The binder covers a mostly helical patch on a 4'-phosphopantetheinyl transferase family protein from an uncultured Acetatifactor species. The patch has aromatic and aliphatic side chains bordered by charged ones, and the binder, a nanobody, meets it mainly through its CDR loops. All structures and binding effects here are computed, and none has been measured.

Target sequence: MPFYFNLSHSGDYVLCAVSSAEIGTDIQQHCGKNVERLARRFFTEREAAALEQAGEERETRERLFYRLWARKEAYGKLTGKGIAAALEVDFLPGGTVSSPYGCSSGEVGGKRLLWEEYDSIAGYSIALCRYG

Starting binder: QVKLEESGGGLVQAGGSLRLSCAASERTLSTKDMAWFRQAPGAEREFVAVITSDGDFTYYADSVKGRFTISRDNAKVTVYLQMNNLKREDTAVYFCAVSRDNSRILLVGRIDYWGQGTQVTVSS

The two are predicted to dock like this:
Amino acid sequence: MPFYFNLSHSGDYVLCAVSSAEIGTDIQQHCGKNVERLARRFFTEREAAALEQAGEERETRERLFYRLWARKEAYGKLTGKGIAAALEVDFLPGGTVSSPYGCSSGEVGGKRLLWEEYDSIAGYSIALCRYG
Amino acid sequence: QVKLEESGGGLVQAGGSLRLSCAASERTLSTKDMAWFRQAPGAEREFVAVITSDGDFTYYADSVKGRFTISRDNAKVTVYLQMNNLKREDTAVYFCAVSRDNSRILLVGRIDYWGQGTQVTVSS
């Protein structure tokens, strides 16, 4: 019987995901400066534009940036290819800047993905990704 | 023509440390994000670390987080990689990398200039 686990560490927390199927997970402390410039450097144009459309409040933009980053990291861990595999793919939750946290699905490279996202720890973004 | 010259590689015992340097030939590279990649024998080149031109953001591959630190000195147009607690799996040729466009420097296909590489060998 296959047994998979995945670890992530950020700030004051360690996240461990355990599953009978392949899984990727990531936790990201919100601590970046100038996340709009970072998004332009590392994310898709749609993702970078979404941060600019999220309003002027830095906390809101920072939250979206790290939400996207955590999704990309979780995907990179799931595939074993690292975050580089995710940087050219648009990972906007629900296609909007204000999509709710929770379970969602998408498709990359013909493979169905299942996402779980949590906002349960203030100042952190948490994402899990597995195949569907 | 841009030239990147890595130095600081060598043979080191597991648990040891090395500091790599990458000097750039053109001062305009002080405005560019710079990255380290590595390639073990028979493997594809993989991302290690990146630092933005102003030094405000760094990012590391999971395999090196907490052990490696990237930094830069823009007056010398030089980027550094401090490698601590080295493991056998860190054995590789390490390459400095830069893109004319600062976009997506974590992607091998977006790199415009590579250094010649410096060998790091970690023995048990």

Numbering runs sequentially along each chain, without an antibody scheme. Substituted residues are always the binder's, and the partners they touch are the target's. Each variant is built on the baseline, the best design so far, and compared with it.

## Variant 1: D54W and N102Y

Asp54 in CDR2 forms a salt bridge with the target's Arg37, while Asn102 in CDR3 grazes Arg41. The variant is thought to leave the binder far less able to bind. No reliable pose emerges. Losing a charge pair may matter, as may fitting in two bulky rings.

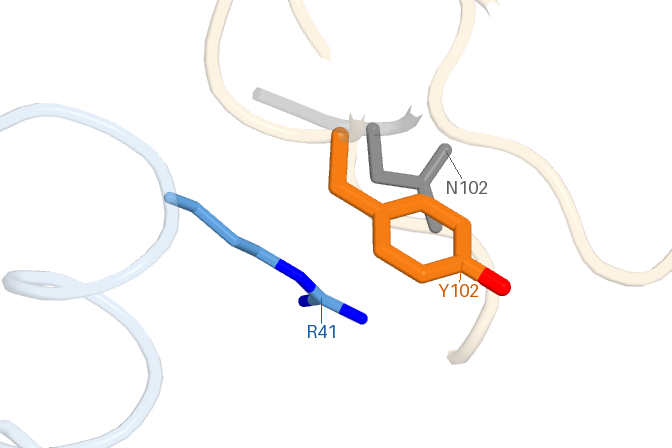
N102Y overlaid on the earlier pose near Arg41, with the old side chain gray, the new one orange and target residues blue. In every panel, a dashed line is a polar contact in that particular model; the text counts only contacts that most of the models share.

## Variant 2: D33Y and R110K

Asp33 in CDR1 lies against the target's Arg41 and pairs with its charge; Arg110 in CDR3 pairs with Glu88. These substitutions render the binder much less potent in the prediction, with no dependable pose. Lysine keeps its position positive, so the lost acid is the likelier, though unproven, cause.

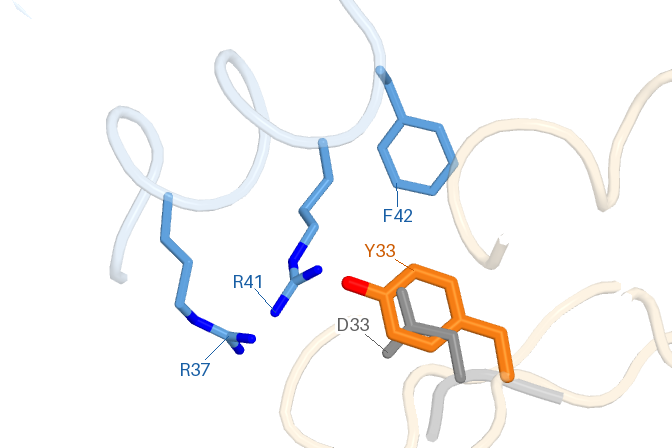
D33Y with the target's Arg37, Arg41 and Phe42.

## Variant 3: D33I and F57L

Asp33 pairs with Arg41, and Phe57 in CDR2 rests on the target's Leu38, Phe42 and Trp69. The changes leave the modelled hold far looser, and the binder's placement is uncertain. Isoleucine cannot form a salt bridge, and leucine offers less surface than a ring; either could be responsible.

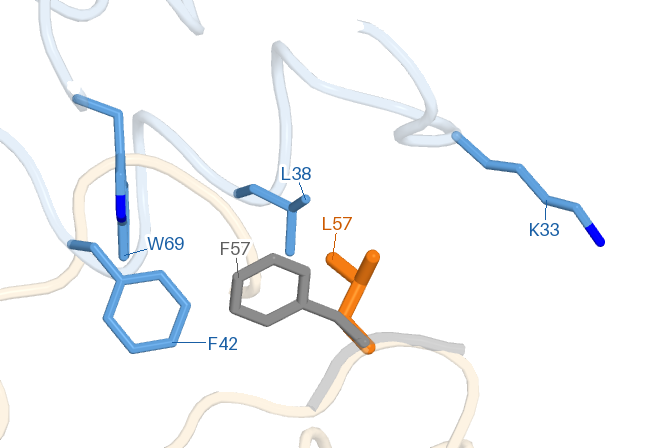
F57L overlaid on the earlier pose, with the target's Leu38, Phe42 and Trp69.

## Variant 4: F57N and I105M

Phe57 covers that same hydrophobic cluster, whereas Ile105 in CDR3 only brushes Phe42. Placed in the baseline, the pair shifts predicted binding very unfavorably. No convincing complex results, plausibly because a small polar amide is a poor cover for nonpolar side chains.

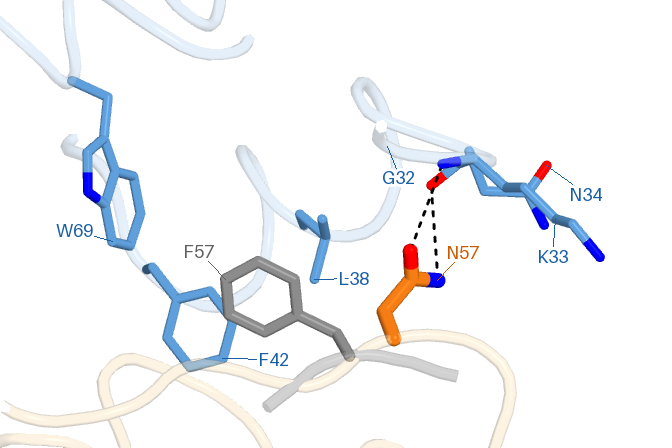
F57N with target residues including Leu38, Phe42 and Trp69.

## Variant 5: T52L and D54N

Thr52 in CDR2 leans on the target's Arg41, and Asp54 pairs with Arg37. This variant is thought to leave the binder better able to bind, and both substitutions enter the baseline. Leu52 now lies against Arg37 and Phe42, Asn54 hydrogen-bonds to Arg37, and the binder's Asn102 settles onto Arg41. Added nonpolar contact may outweigh the lost salt bridge.

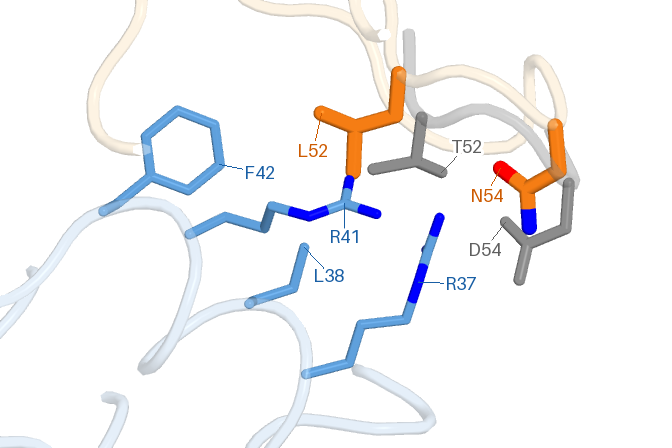
T52L and D54N with the target's Arg37, Leu38, Arg41 and Phe42.

## Variant 6: N54D and L106I

Asn54 hydrogen-bonds to Arg37, and Leu106 in CDR3 sits against the target's Phe42 and Leu87. The pair renders the binder far less potent by prediction, without a trustworthy pose. Aspartate was compatible with the starting pose, so suspicion falls on isoleucine, whose branch near the backbone may fit poorly.

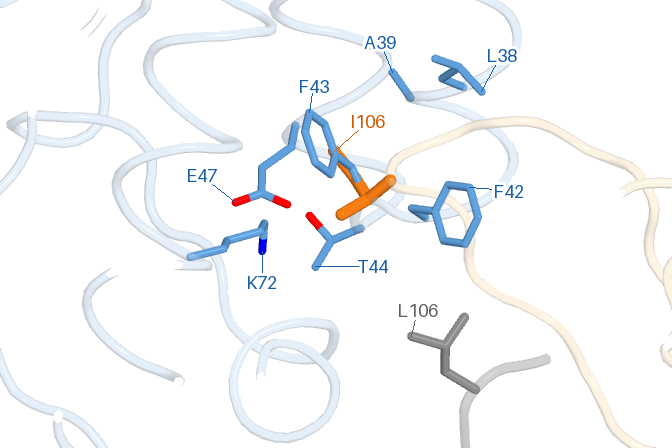
L106I overlaid on the earlier pose, with target residues including Leu38, Phe42 and Phe43.

## Variant 7: Y59P and R110I

Tyr59 in CDR2 contacts the target's Trp69, Glu73 and Ile83 and hydrogen-bonds to Glu73. Arg110 now scarcely reaches Glu88. The substitutions leave the computed hold much looser, with no settled pose. Proline removes both ring and hydroxyl and may distort the backbone, making it the more obvious suspect.

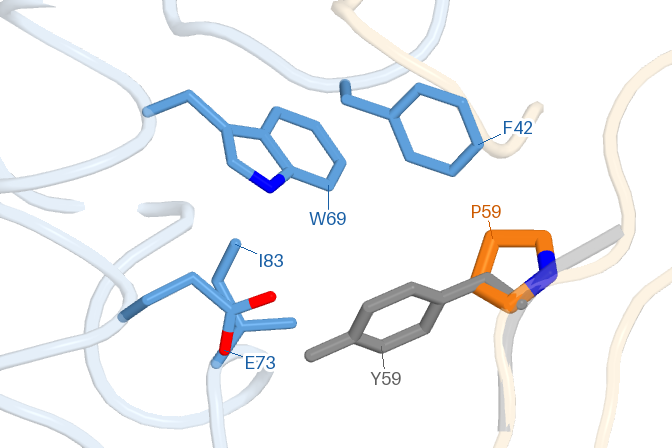
Y59P overlaid on the earlier pose, with the target's Phe42, Trp69, Glu73 and Ile83.

## Variant 8: N54L and R104H

Asn54 bonds to Arg37. Arg104 in CDR3 lies on the target's Phe42 and makes a main-chain hydrogen bond with Arg41. In the baseline, these changes shift predicted binding sharply for the worse, and the pose is unresolved. Leucine's side chain cannot hydrogen-bond, and histidine lacks arginine's reach, so both may contribute.

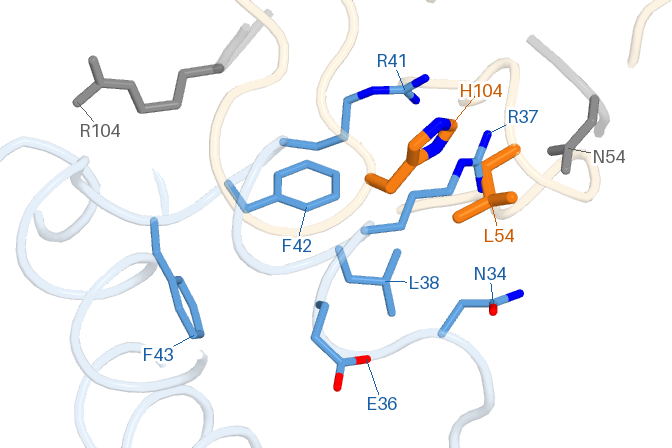
R104H and N54L overlaid on the earlier pose, with the target's Arg37, Arg41 and Phe42.

## Variant 9: D33T and Y59F

Asp33 pairs with Arg41, while Tyr59 offers its hydroxyl to Glu73. The variant is expected to be far less able to bind, and it finds no reliable placement. Each change roughly preserves size but removes a polar interaction, suggesting that shape alone is insufficient at one or both sites.

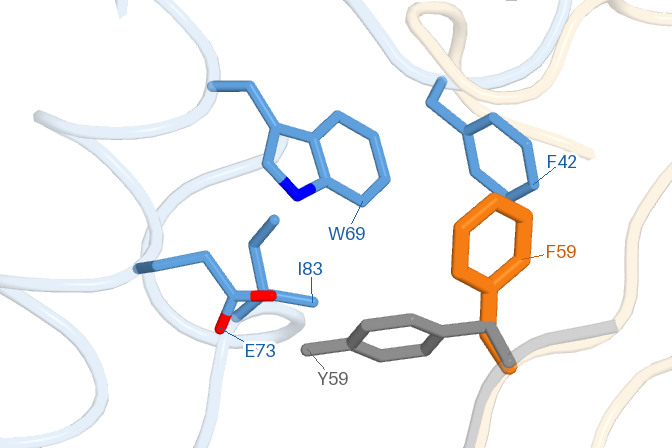
Y59F overlaid on the earlier pose, with the target's Phe42, Trp69, Glu73 and Ile83.

## Variant 10: L52T and N102E

Leu52 touches Arg37 and Phe42, and Asn102 rests on Arg41. The substitutions render the modelled binder much less potent, with no credible pose. Threonine probably gives up leucine's nonpolar contact. An acid near Arg41 looks attractive, but its own effect cannot be separated here.

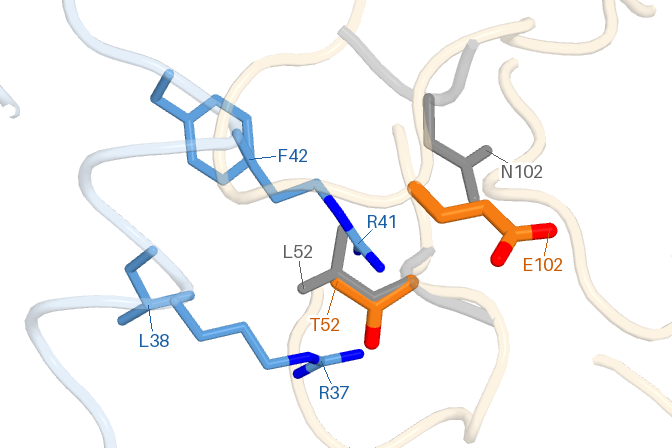
L52T and N102E overlaid on the earlier pose, with the target's Arg37, Arg41 and Phe42.

## Variant 11: D56Y and N102W

Asp56 in CDR2 forms a salt bridge with Arg37, and Asn102 lies against Arg41. This pair leaves the predicted hold far looser and the pose in doubt. As in variant 1, an acid is lost and two aromatics arrive, so lost charge and crowding are both possible explanations.

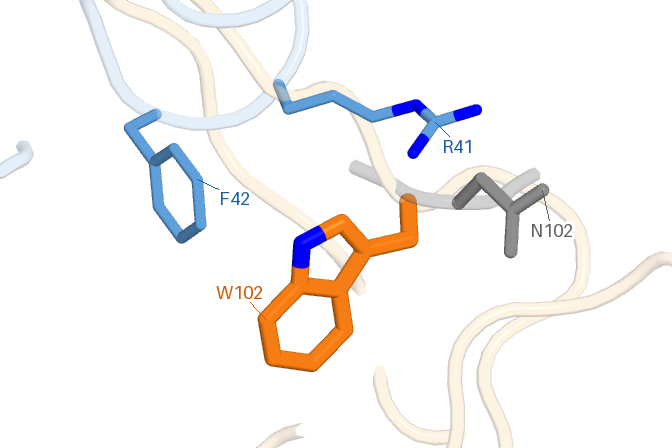
N102W overlaid on the earlier pose, with the target's Arg41 and Phe42.

## Variant 12: N54E and R104K

Asn54 hydrogen-bonds to Arg37; Arg104 touches Phe42 and the backbone of Arg41. Placed in the baseline, the pair shifts predicted binding favorably, and both are carried forward.

Glu54 lies along Arg37 and forms salt bridges with both Arg37 and Arg41, while Lys104 pairs with Glu88. In the binder's framework, Asp62 pairs with the target's Lys77, and Lys65 bonds to the backbone of the target's His9. Glutamate's reach to both arginines is an appealing explanation, though lysine may share the credit.

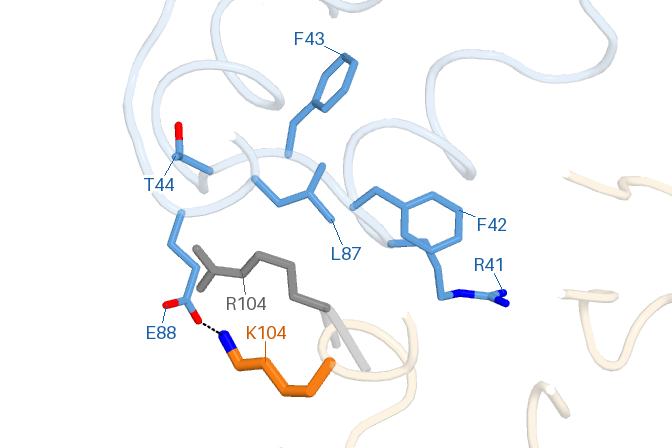
R104K with target residues including Arg41, Phe42 and Glu88.

## Variant 13: Y59K and N102G

Tyr59 spans Trp69, Glu73 and Ile83, while Asn102 now only skims Arg41. The variant is thought to be much less able to bind, and no firm pose appears. Lysine could in principle pair with Glu73, but it lacks the flat ring; glycine may also make CDR3 too flexible.

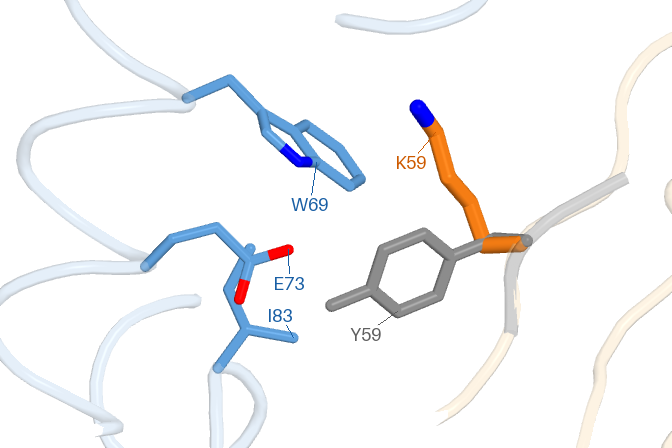
Y59K overlaid on the earlier pose, with the target's Trp69, Glu73 and Ile83.

## Variant 14: L52A and N102G

Leu52 rests on Phe42, and Asn102 lightly touches Arg41. The changes render the binder far less potent in the model, again without a dependable pose. Alanine may leave a gap beside Phe42, although the glycine shared with variant 13 could account for both results.

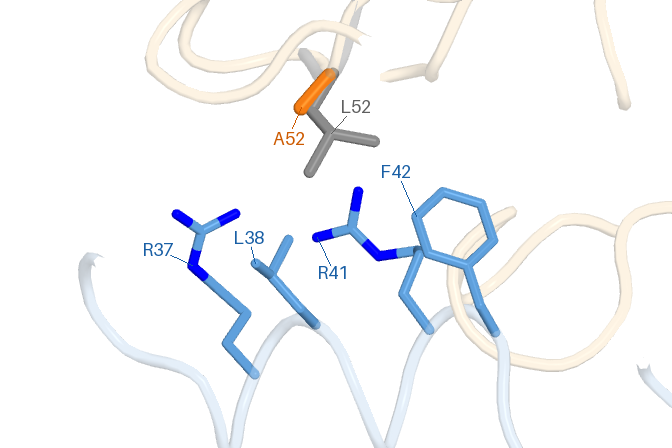
L52A overlaid on the earlier pose, with the target's Arg37, Leu38, Arg41 and Phe42.

## Variant 15: L52I and E54D

Leu52 contacts Phe42, and Glu54 bridges Arg37 and Arg41. These substitutions leave the predicted hold looser, so the baseline stands. Ile52 still touches Phe42, but Asp54 keeps only the salt bridge to Arg37. The acid, one carbon shorter, probably cannot span both arginines.

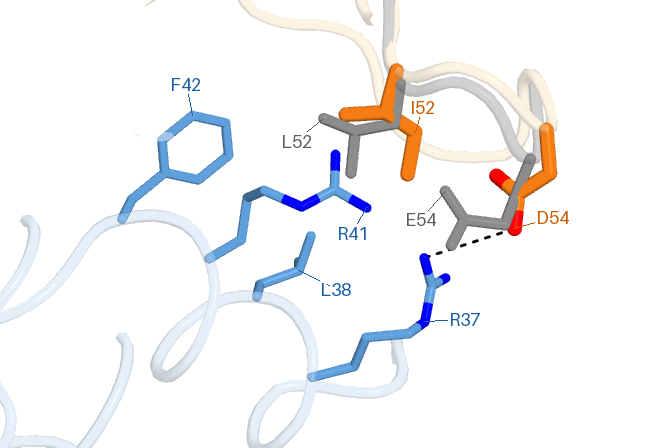
L52I and E54D with the target's Arg37, Leu38, Arg41 and Phe42.

## Variant 16: S53W and I105A

Ser53 in CDR2 makes no lasting contact, while Ile105 now lies against Phe42. Added to the baseline, the pair shifts computed binding favorably, and both are kept.

Trp53 only grazes Arg41, and Ala105 has no persistent partner, so their own contacts do not explain the gain. Elsewhere, the binder's Asn102 and Lys104 gain backbone hydrogen bonds to Arg41, and Lys104 moves onto Phe42. Its salt bridge to Glu88 is lost, as are the framework contacts from variant 12. The smaller alanine may let CDR3 reseat itself.

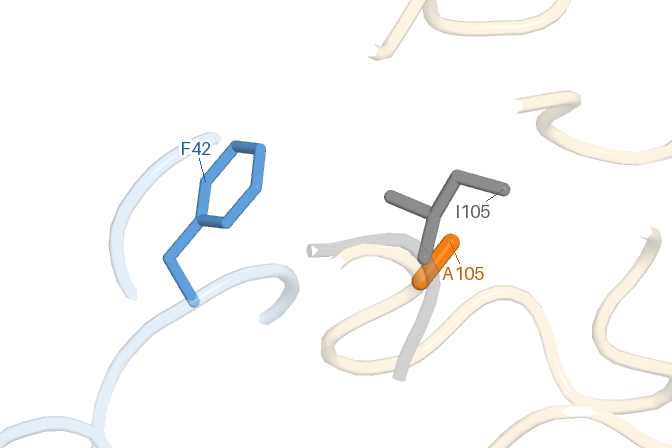
I105A with the target's Phe42.

## Variant 17: D33L and K104S

Asp33 pairs with Arg41. Lys104 touches Phe42, Phe43, Leu87 and Glu88 and hydrogen-bonds to the backbones of Arg41 and Phe43. This variant is expected to be far less able to bind. The pose changes: Leu33 has no stable contact, and Ser104 bonds to Glu73 and touches Ile83. Removing two anchors near Arg41 probably displaces the binder.

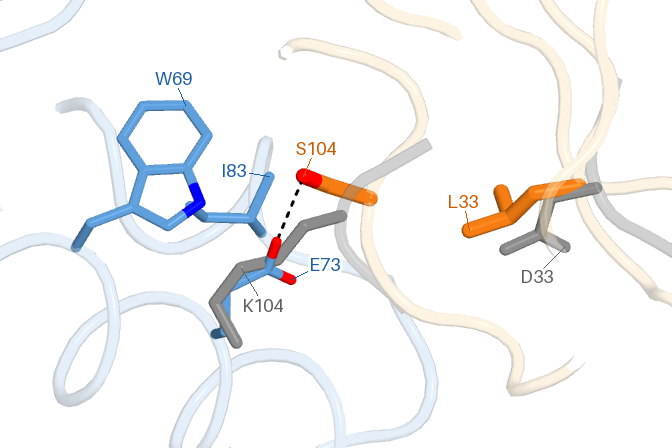
K104S and D33L with the target's Trp69, Glu73 and Ile83, the old binder laid onto the new pose.

## What the target wants

The best design is variant 16, which differs from the start by T52L, S53W, D54E, R104K and I105A. It is predicted to bind far better than the start, with moderate confidence in its interface.

Final binder: QVKLEESGGGLVQAGGSLRLSCAASERTLSTKDMAWFRQAPGAEREFVAVILWEGDFTYYADSVKGRFTISRDNAKVTVYLQMNNLKREDTAVYFCAVSRDNSKALLVGRIDYWGQGTQVTVSS

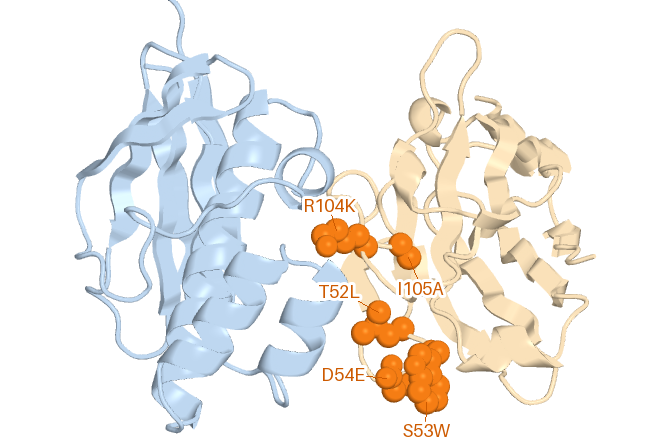
The final complex, with the target pale blue, the binder pale orange and side chains that differ from the start as orange spheres.

Because substitutions came in pairs, preferences at single positions remain inferences. The predictions favor acids facing the target's arginines: Asp33 for Arg41, Asp56 for Arg37, and the longer Glu54 for both. They favor nonpolar cover around the target's Phe42 from the binder's Val50, Leu52, Phe57 and Leu106, with Tyr59 supplying a ring for Trp69 and a hydroxyl for Glu73.

In CDR3, they favor Asn102 and a long basic residue at 104 beside the target's Arg41, with Leu107 against Ala84 and Arg110 paired with Glu88. Trp53 and Ala105 are favored together, despite little direct contact. The predictions disfavor uncharged replacements for Asp33, hydrophobic residues at 54, smaller residues at 52 or 57, replacing Tyr59, and disturbing Asn102 or Leu106.